# Walking an antibody Fv across a Clp protease N-terminal domain

The target is a Clp protease N-terminal domain-containing protein from Gammaproteobacteria.

Target sequence: MLRRLNPYCARAMEGAASLCQTRAHAEILPEHWLLKLLEQGEGDLTVLARRYEWDMDAIWQDLLNFLEKLPRSVRSRPQLSDSTQTLMQDAWLRASLAGEEQIRSIHLLMALVDRQSLVRCDGLWPLLTLGVS

Starting antibody, heavy chain (H:) then light chain (L:), each numbered sequentially from its first residue: VH: DVQLQESGPSLVKPSQTLSLTCSVTGDSIPRSRRSWIRKFPGNRLEYMGYVLSPDHPFYNPSLKSRISITRDTSKNQYYLDLNSVTTEDTATYYCANLHRGYWGQGTLVTVSA VL: DIVLTQSPATLSVTPGNSVSLSCRASQSVGKSLHWYQQKSHESPRLLIKYASKSLSGIPSRFSGSGSGTDFTLSINSVETEDFGMYFCQQSFDNPYTFGGGTKLEIK

Predicted starting complex, target first:
Amino acid sequence: MLRRLNPYCARAMEGAASLCQTRAHAEILPEHWLLKLLEQGEGDLTVLARRYEWDMDAIWQDLLNFLEKLPRSVRSRPQLSDSTQTLMQDAWLRASLAGEEQIRSIHLLMALVDRQSLVRCDGLWPLLTLGVS
Amino acid sequence: DVQLQESGPSLVKPSQTLSLTCSVTGDSIPRSRRSWIRKFPGNRLEYMGYVLSPDHPFYNPSLKSRISITRDTSKNQYYLDLNSVTTEDTATYYCANLHRGYWGQGTLVTVSA
Amino acid sequence: DIVLTQSPATLSVTPGNSVSLSCRASQSVGKSLHWYQQKSHESPRLLIKYASKSLSGIPSRFSGSGSGTDFTLSINSVETEDFGMYFCQQSFDNPYTFGGGTKLEIK
Repeated sequence: MLRRLNPYCARAMEGAASLCQTRAHAEILPEHWLLKLLEQGEGDLTVLARRYEWDMDAIWQDLLNFLEKLPRSVRSRPQLSDSTQTLMQDAWLRASLAGEEQIRSIHLLMALVDRQSLVRCDGLWPLLTLGVS
Repeated sequence: DVQLQESGPSLVKPSQTLSLTCSVTGDSIPRSRRSWIRKFPGNRLEYMGYVLSPDHPFYNPSLKSRISITRDTSKNQYYLDLNSVTTEDTATYYCANLHRGYWGQGTLVTVSA
Repeated sequence: DIVLTQSPATLSVTPGNSVSLSCRASQSVGKSLHWYQQKSHESPRLLIKYASKSLSGIPSRFSGSGSGTDFTLSINSVETEDFGMYFCQQSFDNPYTFGGGTKLEIK
């Protein structure tokens, strides 16, 4: 499934894994991946952030606060969480049905809108309510 | 221009439910946390809670099961219901979008017999 | 709940002088600390968000600093319009909380 990611999403996933190692987190959550996707800029999320005038300072800080509160582990190699695997599977289905060969960040976002329980950080509300208005 | 305006009764009797409405105008950003804050006599501020969507409210535990915050997106309004009020609930009530720094003008609610 | 302790409770200053207002958190709030001004009969006005980030329309004489547990709001060359109450507020953890306030008054 990971090889189905486009270069942008794949680099963000590598960053999320590195972040988990640095923070001693046992699992790569969707929140780690989203933080790195937002950090990279120029992707679909950055375009949507400008289009819908998201408060990026608030989103960024809420993600950091959420990640800071996660329990620390002595594990040396983080694993993908169940939520991250499900997100990737849902996003692949969307890309595949659209006739695309790779998962783009828009597919990840659409999957989150459809299955909001995949994330626990309340500060992600702008992403979760995309398309309501 | 974004405007928030509180409305509701200014006097409520003990044991009744305090019900307030926040009307939002001038902004097409409907997906903020919609908060209620109150200011007691003596300048103490208390964050009461927020609603994001019907499934995502947060309530201050100090208010326990007395509080409900709801919204009606078709009217672009939010609501505060505070049950079983006492004189200690006398305060100025504000609706707010804290992340953007938008506040209503506030409405004083007095709880007395 | 995270307790925010503001000091001093009252600060008297002659216009033109500079002042610093303190906010101390009972535990780390990272940079999720915000400053408000409230004048009599007005709603709170957001001055600084996330410890040090300026907002459009706020005079540059207002600045914020700090992280973790110790935060400062600085007002360089206080003007007569600056007198009023100042509150800090944390958004690190629920419930969000406010400090008790500092009253800035003319000396």

Every structure and every verdict on binding below is a computed forecast of how good the interface looks; none has been tested at the bench.

## Round 1: H:Y50→L with L:S32→P

The variant carrying H:Y50→L and L:S32→P was likely to bind the target far less avidly than the parent, here the starting antibody, so the parent stayed. H:Y50, in CDR-H2, had hydrogen-bonded to the target's D122, and L:S32, in CDR-L1, to its N65. The model could not place either new residue reliably. Neither leucine nor proline has a side chain that can hydrogen-bond, which may be why the pair failed, but the two effects can't be separated.

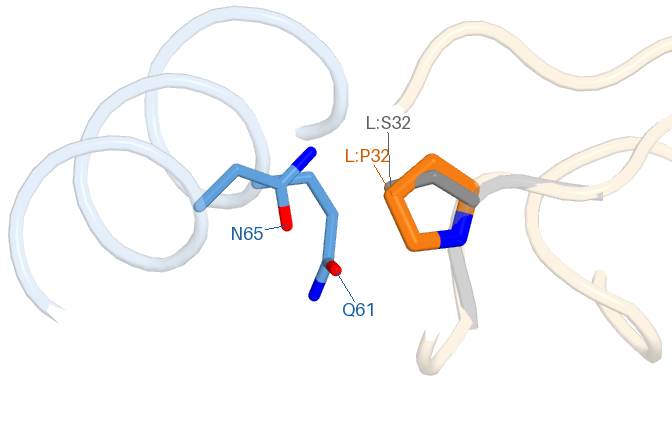
L:S32→P laid onto the parent's pose near target Q61 and N65, with the old side chain in gray, the new one in orange and target residues in blue. The close-ups each come from a single predicted structure, whose polar contacts are dashed; a bond that most other predictions lack is treated as absent in the text.

## Round 2: H:I29→R with L:S32→R

The variant with H:I29→R and L:S32→R was built from the same parent. Toward the target, it was predicted to be much the weaker binder, and it was dropped. H:I29, in CDR-H1, had made no steady contact, while L:S32 again gave up its hydrogen bond to target N65. Arginine can hydrogen-bond, but it is far bulkier than serine, and crowding is a plausible cause. With no dependable pose, that stays a guess.

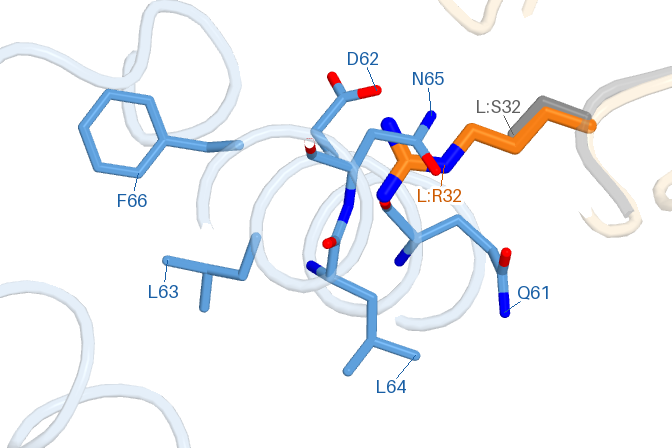
L:S32→R laid onto the parent's pose, with target residues including Q61, D62 and N65.

## Round 3: L:S91→R

With L:S91→R, the binder likely ranked far below the parent, which was kept. L:S91 sits in CDR-L3, where its small side chain only grazed the target's D62 and N65. Nothing valuable was lost there, so the contacts alone don't explain the size of the drop. The arginine could not be placed with confidence; its bulk may have been too much for the spot.

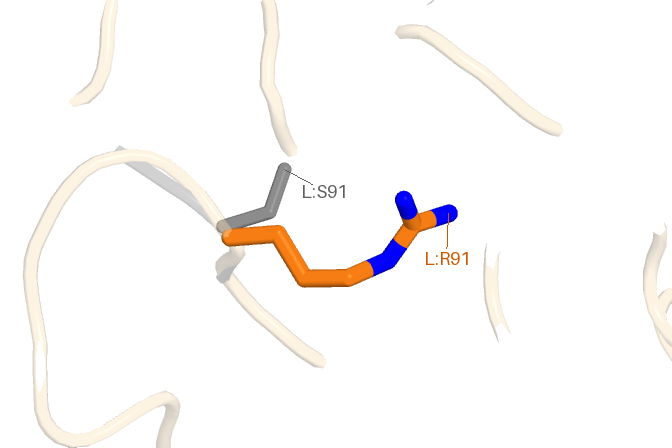
L:S91→R laid onto the parent's pose, where no target residue is close enough to be drawn.

## Round 4: H:H99→N with L:F92→Y

Carrying H:H99→N and L:F92→Y, the binder formed an interaction with the target that was predicted to be stronger than the parent's, and it became the new parent. In CDR-H3, H:H99 had packed against target A58; H:N99 made only glancing contact with D55, A58 and W125. In CDR-L3, L:Y92 kept the packing of L:F92 on N65, E68 and K69 and its backbone hydrogen bond to K69. It also added a hydrogen bond to E68, as tyrosine's hydroxyl allows. Which swap helped could not be told from this round.

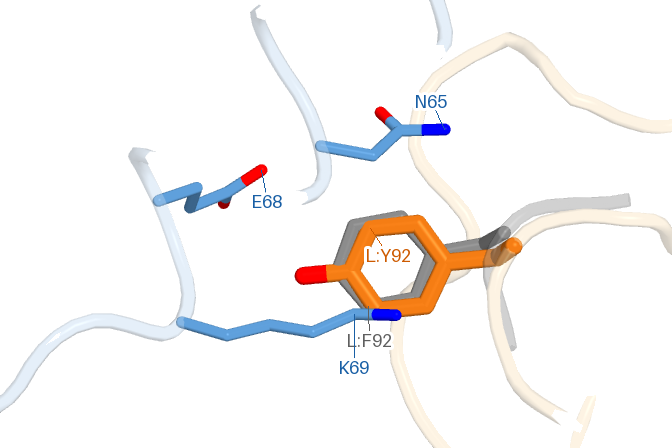
L:F92→Y beside target N65, E68 and K69.

## Round 5: L:S32→L

In the L:S32→L variant, the bond with the target was predicted to be far weaker than in the parent, which stayed in place. This time the position was tested alone. The hydrogen bond from L:S32 to target N65 was the contact at stake, and leucine's greasy side chain cannot make one. That probably contributed, although the new residue had no reliable pose to inspect.

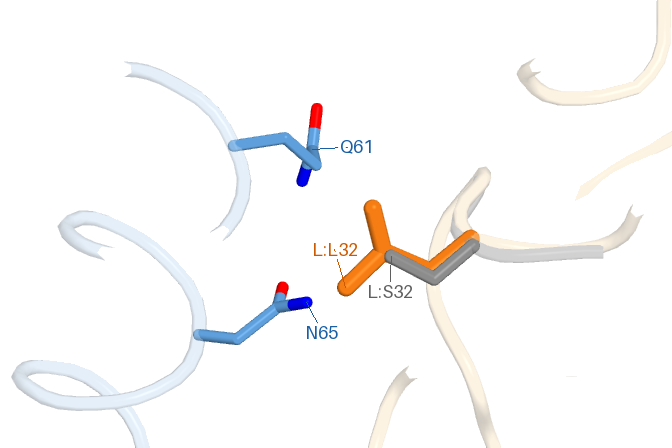
L:S32→L laid onto the parent's pose near target Q61 and N65.

## Round 6: H:H56→D

If you made H:H56→D in this binder, predicted binding to the target went down sharply, so the parent was retained. H:H56, in CDR-H2, had lightly touched the target's Q116 and D122. Aspartate would bring a negative charge close to D122, which is also negative, and repulsion is the likely problem. The model offered no trustworthy placement to confirm it.

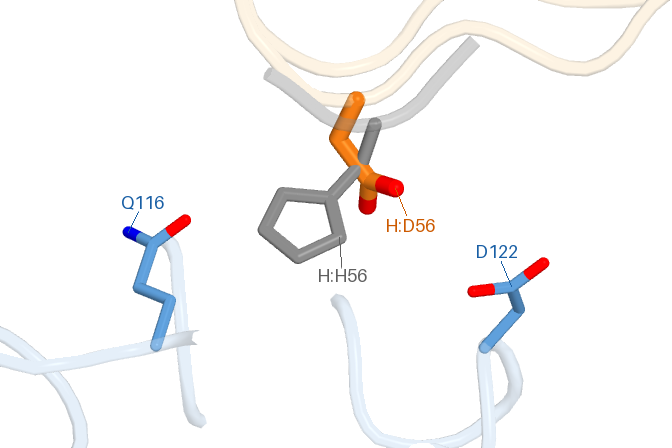
H:H56→D laid onto the parent's pose near target Q116 and D122.

## Round 7: L:D93→W

The L:D93→W variant was likely to bind the target far less avidly than the parent, and it was set aside. L:D93, in CDR-L3, had packed against the target's K69 and formed a salt bridge with it. Tryptophan is large and uncharged, so it could not keep that pairing of opposite charges. Its own position was too uncertain to interpret.

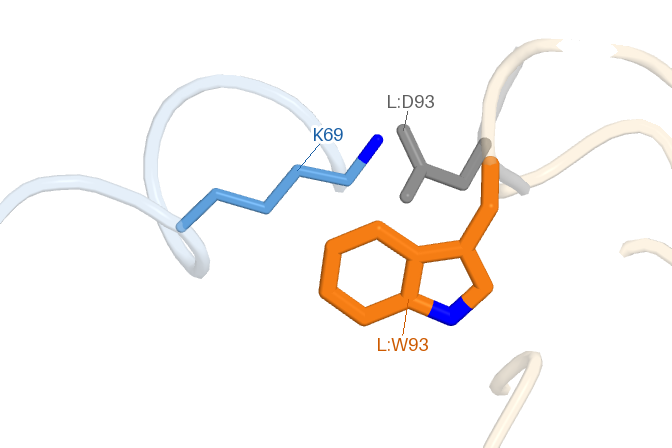
L:D93→W laid onto the parent's pose near target K69.

## Round 8: H:H56→R

The H:H56→R variant was built from the parent. Toward the target, it was predicted to be the stronger binder, and it took over as parent. Where H:H56 had only brushed Q116 and D122, the side chain of H:R56 hydrogen-bonded to the target's backbone at Q116 and V119 and formed a salt bridge with D122. Arginine's positive charge and reach suit this acidic spot. L:D93 lost its packing on K69, evidently a tolerable cost.

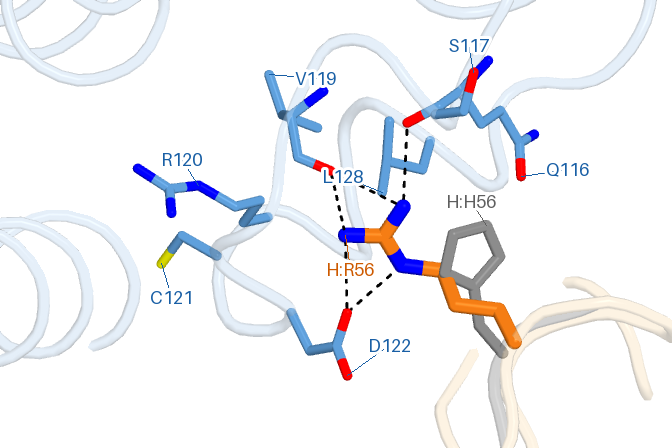
H:H56→R among target residues including Q116, V119 and D122.

## Round 9: H:P30→A with H:R34→N

With H:P30→A and H:R34→N, the binder likely ranked above the parent and replaced it. Both positions are in CDR-H1. H:P30 had just touched target T129, whereas H:A30 made a backbone hydrogen bond to W125. Nearby, the side chain of H:R31 gained a hydrogen bond to the backbone of V132. Position H:34 had no steady contact before or after. Alanine is less rigid than proline, which may have let the loop settle, but the swaps were never separated.

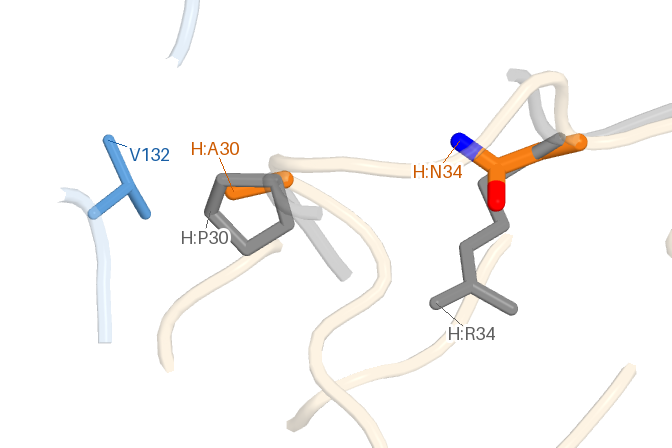
H:P30→A and H:R34→N, with target V132.

## Round 10: H:L52→P with L:D93→F

Carrying H:L52→P and L:D93→F, the binder formed an interaction with the target that was predicted to be far weaker than the parent's, and the parent stood. H:L52, in CDR-H2, had packed on target D122 and W125, and L:D93 had held its salt bridge with K69. Phenylalanine has no charge to offer K69, and proline is a smaller, stiffer replacement for leucine. Neither was placed confidently, and the blame can't be divided.

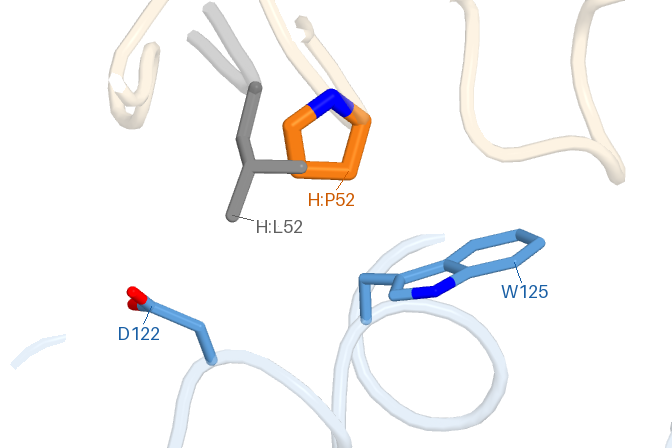
H:L52→P beside target D122 and W125.

## Round 11: H:S32→G with H:R56→I

In the variant with H:S32→G and H:R56→I, the bond with the target was predicted to be far weaker than in the parent, which was kept. H:32, in CDR-H1, skimmed W125 either way. H:R56 had bonded to the backbone of Q116 and V119, paired with D122 and packed on W125; H:I56 held nothing steadily. H:A30, H:R31 and H:S53 also lost contacts with W125 or V132, while H:R33 gained a salt bridge with D122. Isoleucine's lack of charge or polarity probably mattered, though H:S32→G may have contributed.

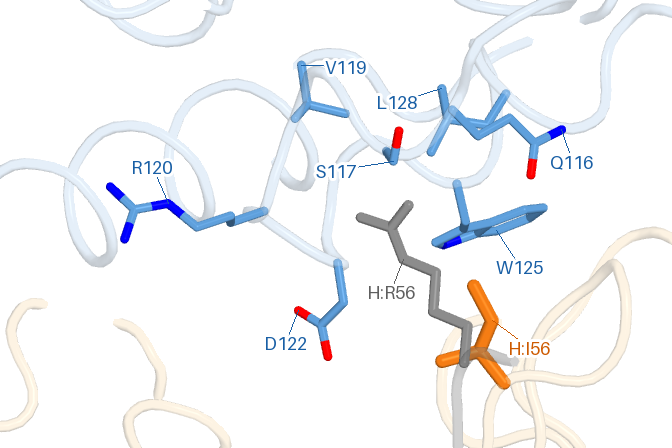
H:R56→I among target residues including Q116, D122 and W125.

## Round 12: H:R56→H with L:Y92→F

If you made H:R56→H and L:Y92→F together, predicted binding to the target went down, and the parent held. H:H56 hydrogen-bonded to and packed on D122, but lost the links to the backbone of Q116 and V119 and the packing on W125. L:F92 kept everything L:Y92 had except the hydrogen bond to E68. H:R31 also stopped packing on V132. Histidine's shorter reach is a likely factor, but this pairing alone could not prove it.

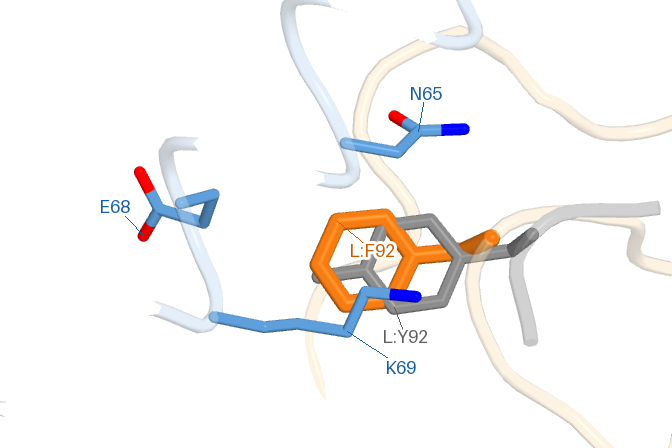
L:Y92→F beside target N65, E68 and K69.

## Round 13: H:N99→H with L:Y96→F

The variant with H:N99→H and L:Y96→F was likely to bind the target less avidly than the parent, so it was not adopted. In CDR-H3, H:N99 had skimmed D55, while H:H99 packed on W125. H:R56 meanwhile lost its own packing on W125, so one contact may simply have displaced another. L:Y96, in CDR-L3, touched nothing steadily in either form. The contacts give no firm explanation.

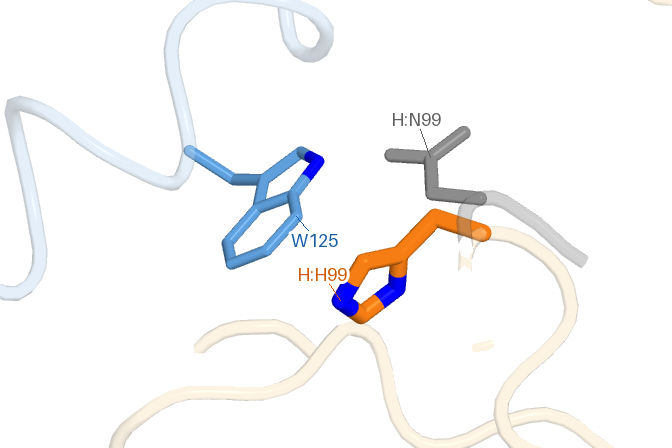
H:N99→H beside target W125.

## Round 14: H:R56→H

The H:R56→H variant was built from the parent. Toward the target, it was predicted to be the weaker binder, and the parent remained. As in round 12, histidine kept a hydrogen bond to and packing on D122, but not the backbone bonds at Q116 and V119 or the packing on W125. Made alone, the swap was enough to cost predicted strength, consistent with arginine's longer side chain being useful here.

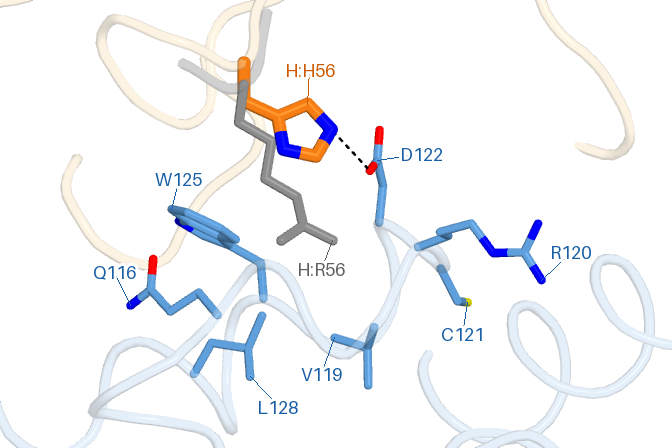
H:R56→H among target residues including Q116, V119, D122 and W125.

## Round 15: H:R56→Y

With H:R56→Y, the binder likely ranked far below the parent, which was retained. Tyrosine packed on Q116 and L128 but had no charge to pair with D122. Other contacts shifted too: H:R33 lost its salt bridge with D62, H:A30 its backbone bond to W125, and H:Y50 its packing on D122. New contacts from H:A30, H:S53 and H:N99 evidently did not make up for these losses.

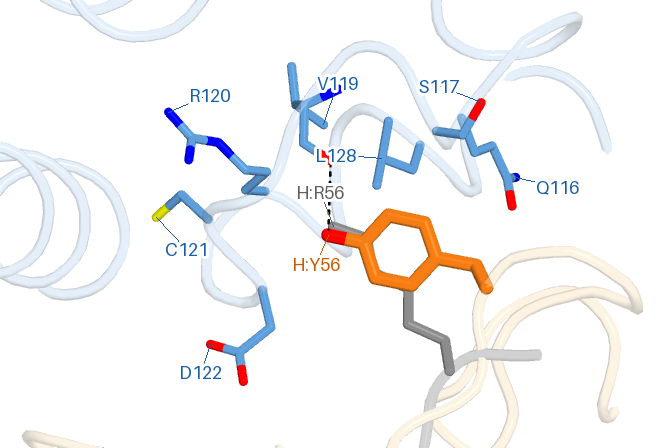
H:R56→Y among target residues including Q116, D122 and L128.

## Round 16: L:Y92→F

Carrying L:Y92→F, the binder formed an interaction with the target that was predicted to roughly match the parent's, and with no gain the parent stayed. Only the hydrogen bond to E68 disappeared; the packing on N65, E68 and K69 and the backbone bond to K69 survived. The aromatic ring, shared by both residues, seems to matter more here than the hydroxyl.

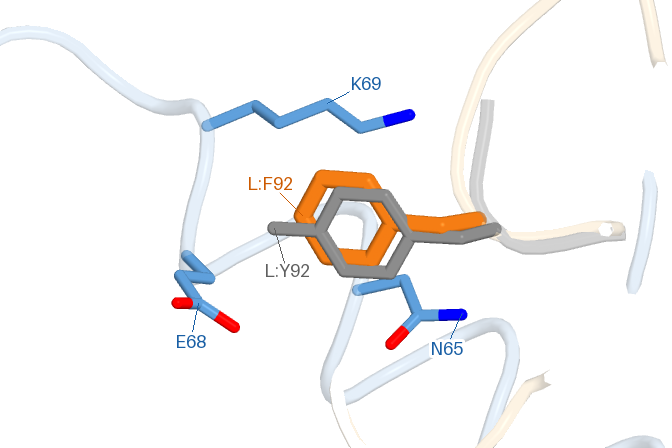
L:Y92→F beside target N65, E68 and K69.

## Round 17: H:S28→Y with L:D93→W

In the variant with H:S28→Y and L:D93→W, the bond with the target was predicted to be weaker than in the parent, which kept its place. In CDR-H1, H:Y28 packed on S133, which H:S28 had merely grazed. L:W93 packed on K69 but gave up the salt bridge, and L:Y92 lost its packing on E68. Losing the charge pair is the likelier culprit, though the swaps came together.

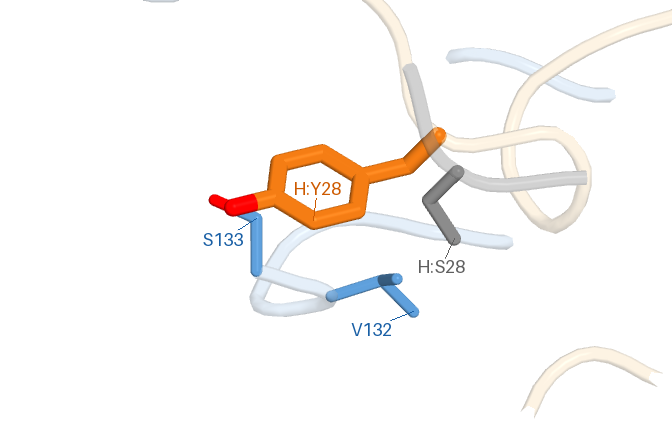
H:S28→Y beside target V132 and S133.

## The best design, and what this target wants

The overall best was the parent set in round 9, carrying H:P30→A, H:R34→N, H:H56→R, H:H99→N and L:F92→Y. It was predicted to bind far better than the starting antibody.

Final design: VH: DVQLQESGPSLVKPSQTLSLTCSVTGDSIARSRNSWIRKFPGNRLEYMGYVLSPDRPFYNPSLKSRISITRDTSKNQYYLDLNSVTTEDTATYYCANLNRGYWGQGTLVTVSA VL: DIVLTQSPATLSVTPGNSVSLSCRASQSVGKSLHWYQQKSHESPRLLIKYASKSLSGIPSRFSGSGSGTDFTLSINSVETEDFGMYFCQQSYDNPYTFGGGTKLEIK

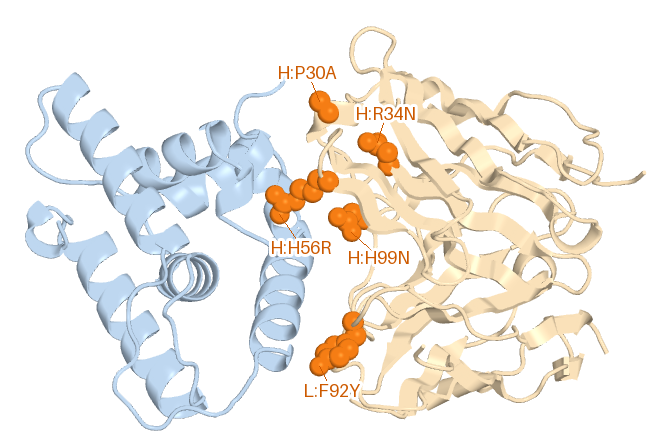
The whole final complex, with the target in pale blue, the binder in pale orange and the side chains that differ from the start as orange spheres.

The predictions favor matching this target's charges. H:56 gave the clearest lesson: arginine, long and positive, outdid histidine, while aspartate and tyrosine did far worse, as did isoleucine alongside another swap. L:93 faces K69 and favors aspartate; tryptophan alone did far worse, and the paired aromatic swaps also lost. L:K49 and L:K53 paired with D55 and D57, and H:R33 with D62, but none of these was ever varied.

L:32 favors a small, polar serine near N65, since proline, arginine and leucine all did far worse, leucine on its own. L:91 also appears to want a small residue. L:92 needs an aromatic ring, with tyrosine and phenylalanine about equal.

Other lessons are softer. H:Y50 and H:L52 contact D122 and W125 and look worth keeping, but each was changed only alongside a light-chain swap. Alanine at H:30 and asparagine at H:99 also belonged to winning pairs, so their separate worth is unproven. What the predictions advise against is negative charge near D122, lost charge at K69, and bulk at L:32 or L:91.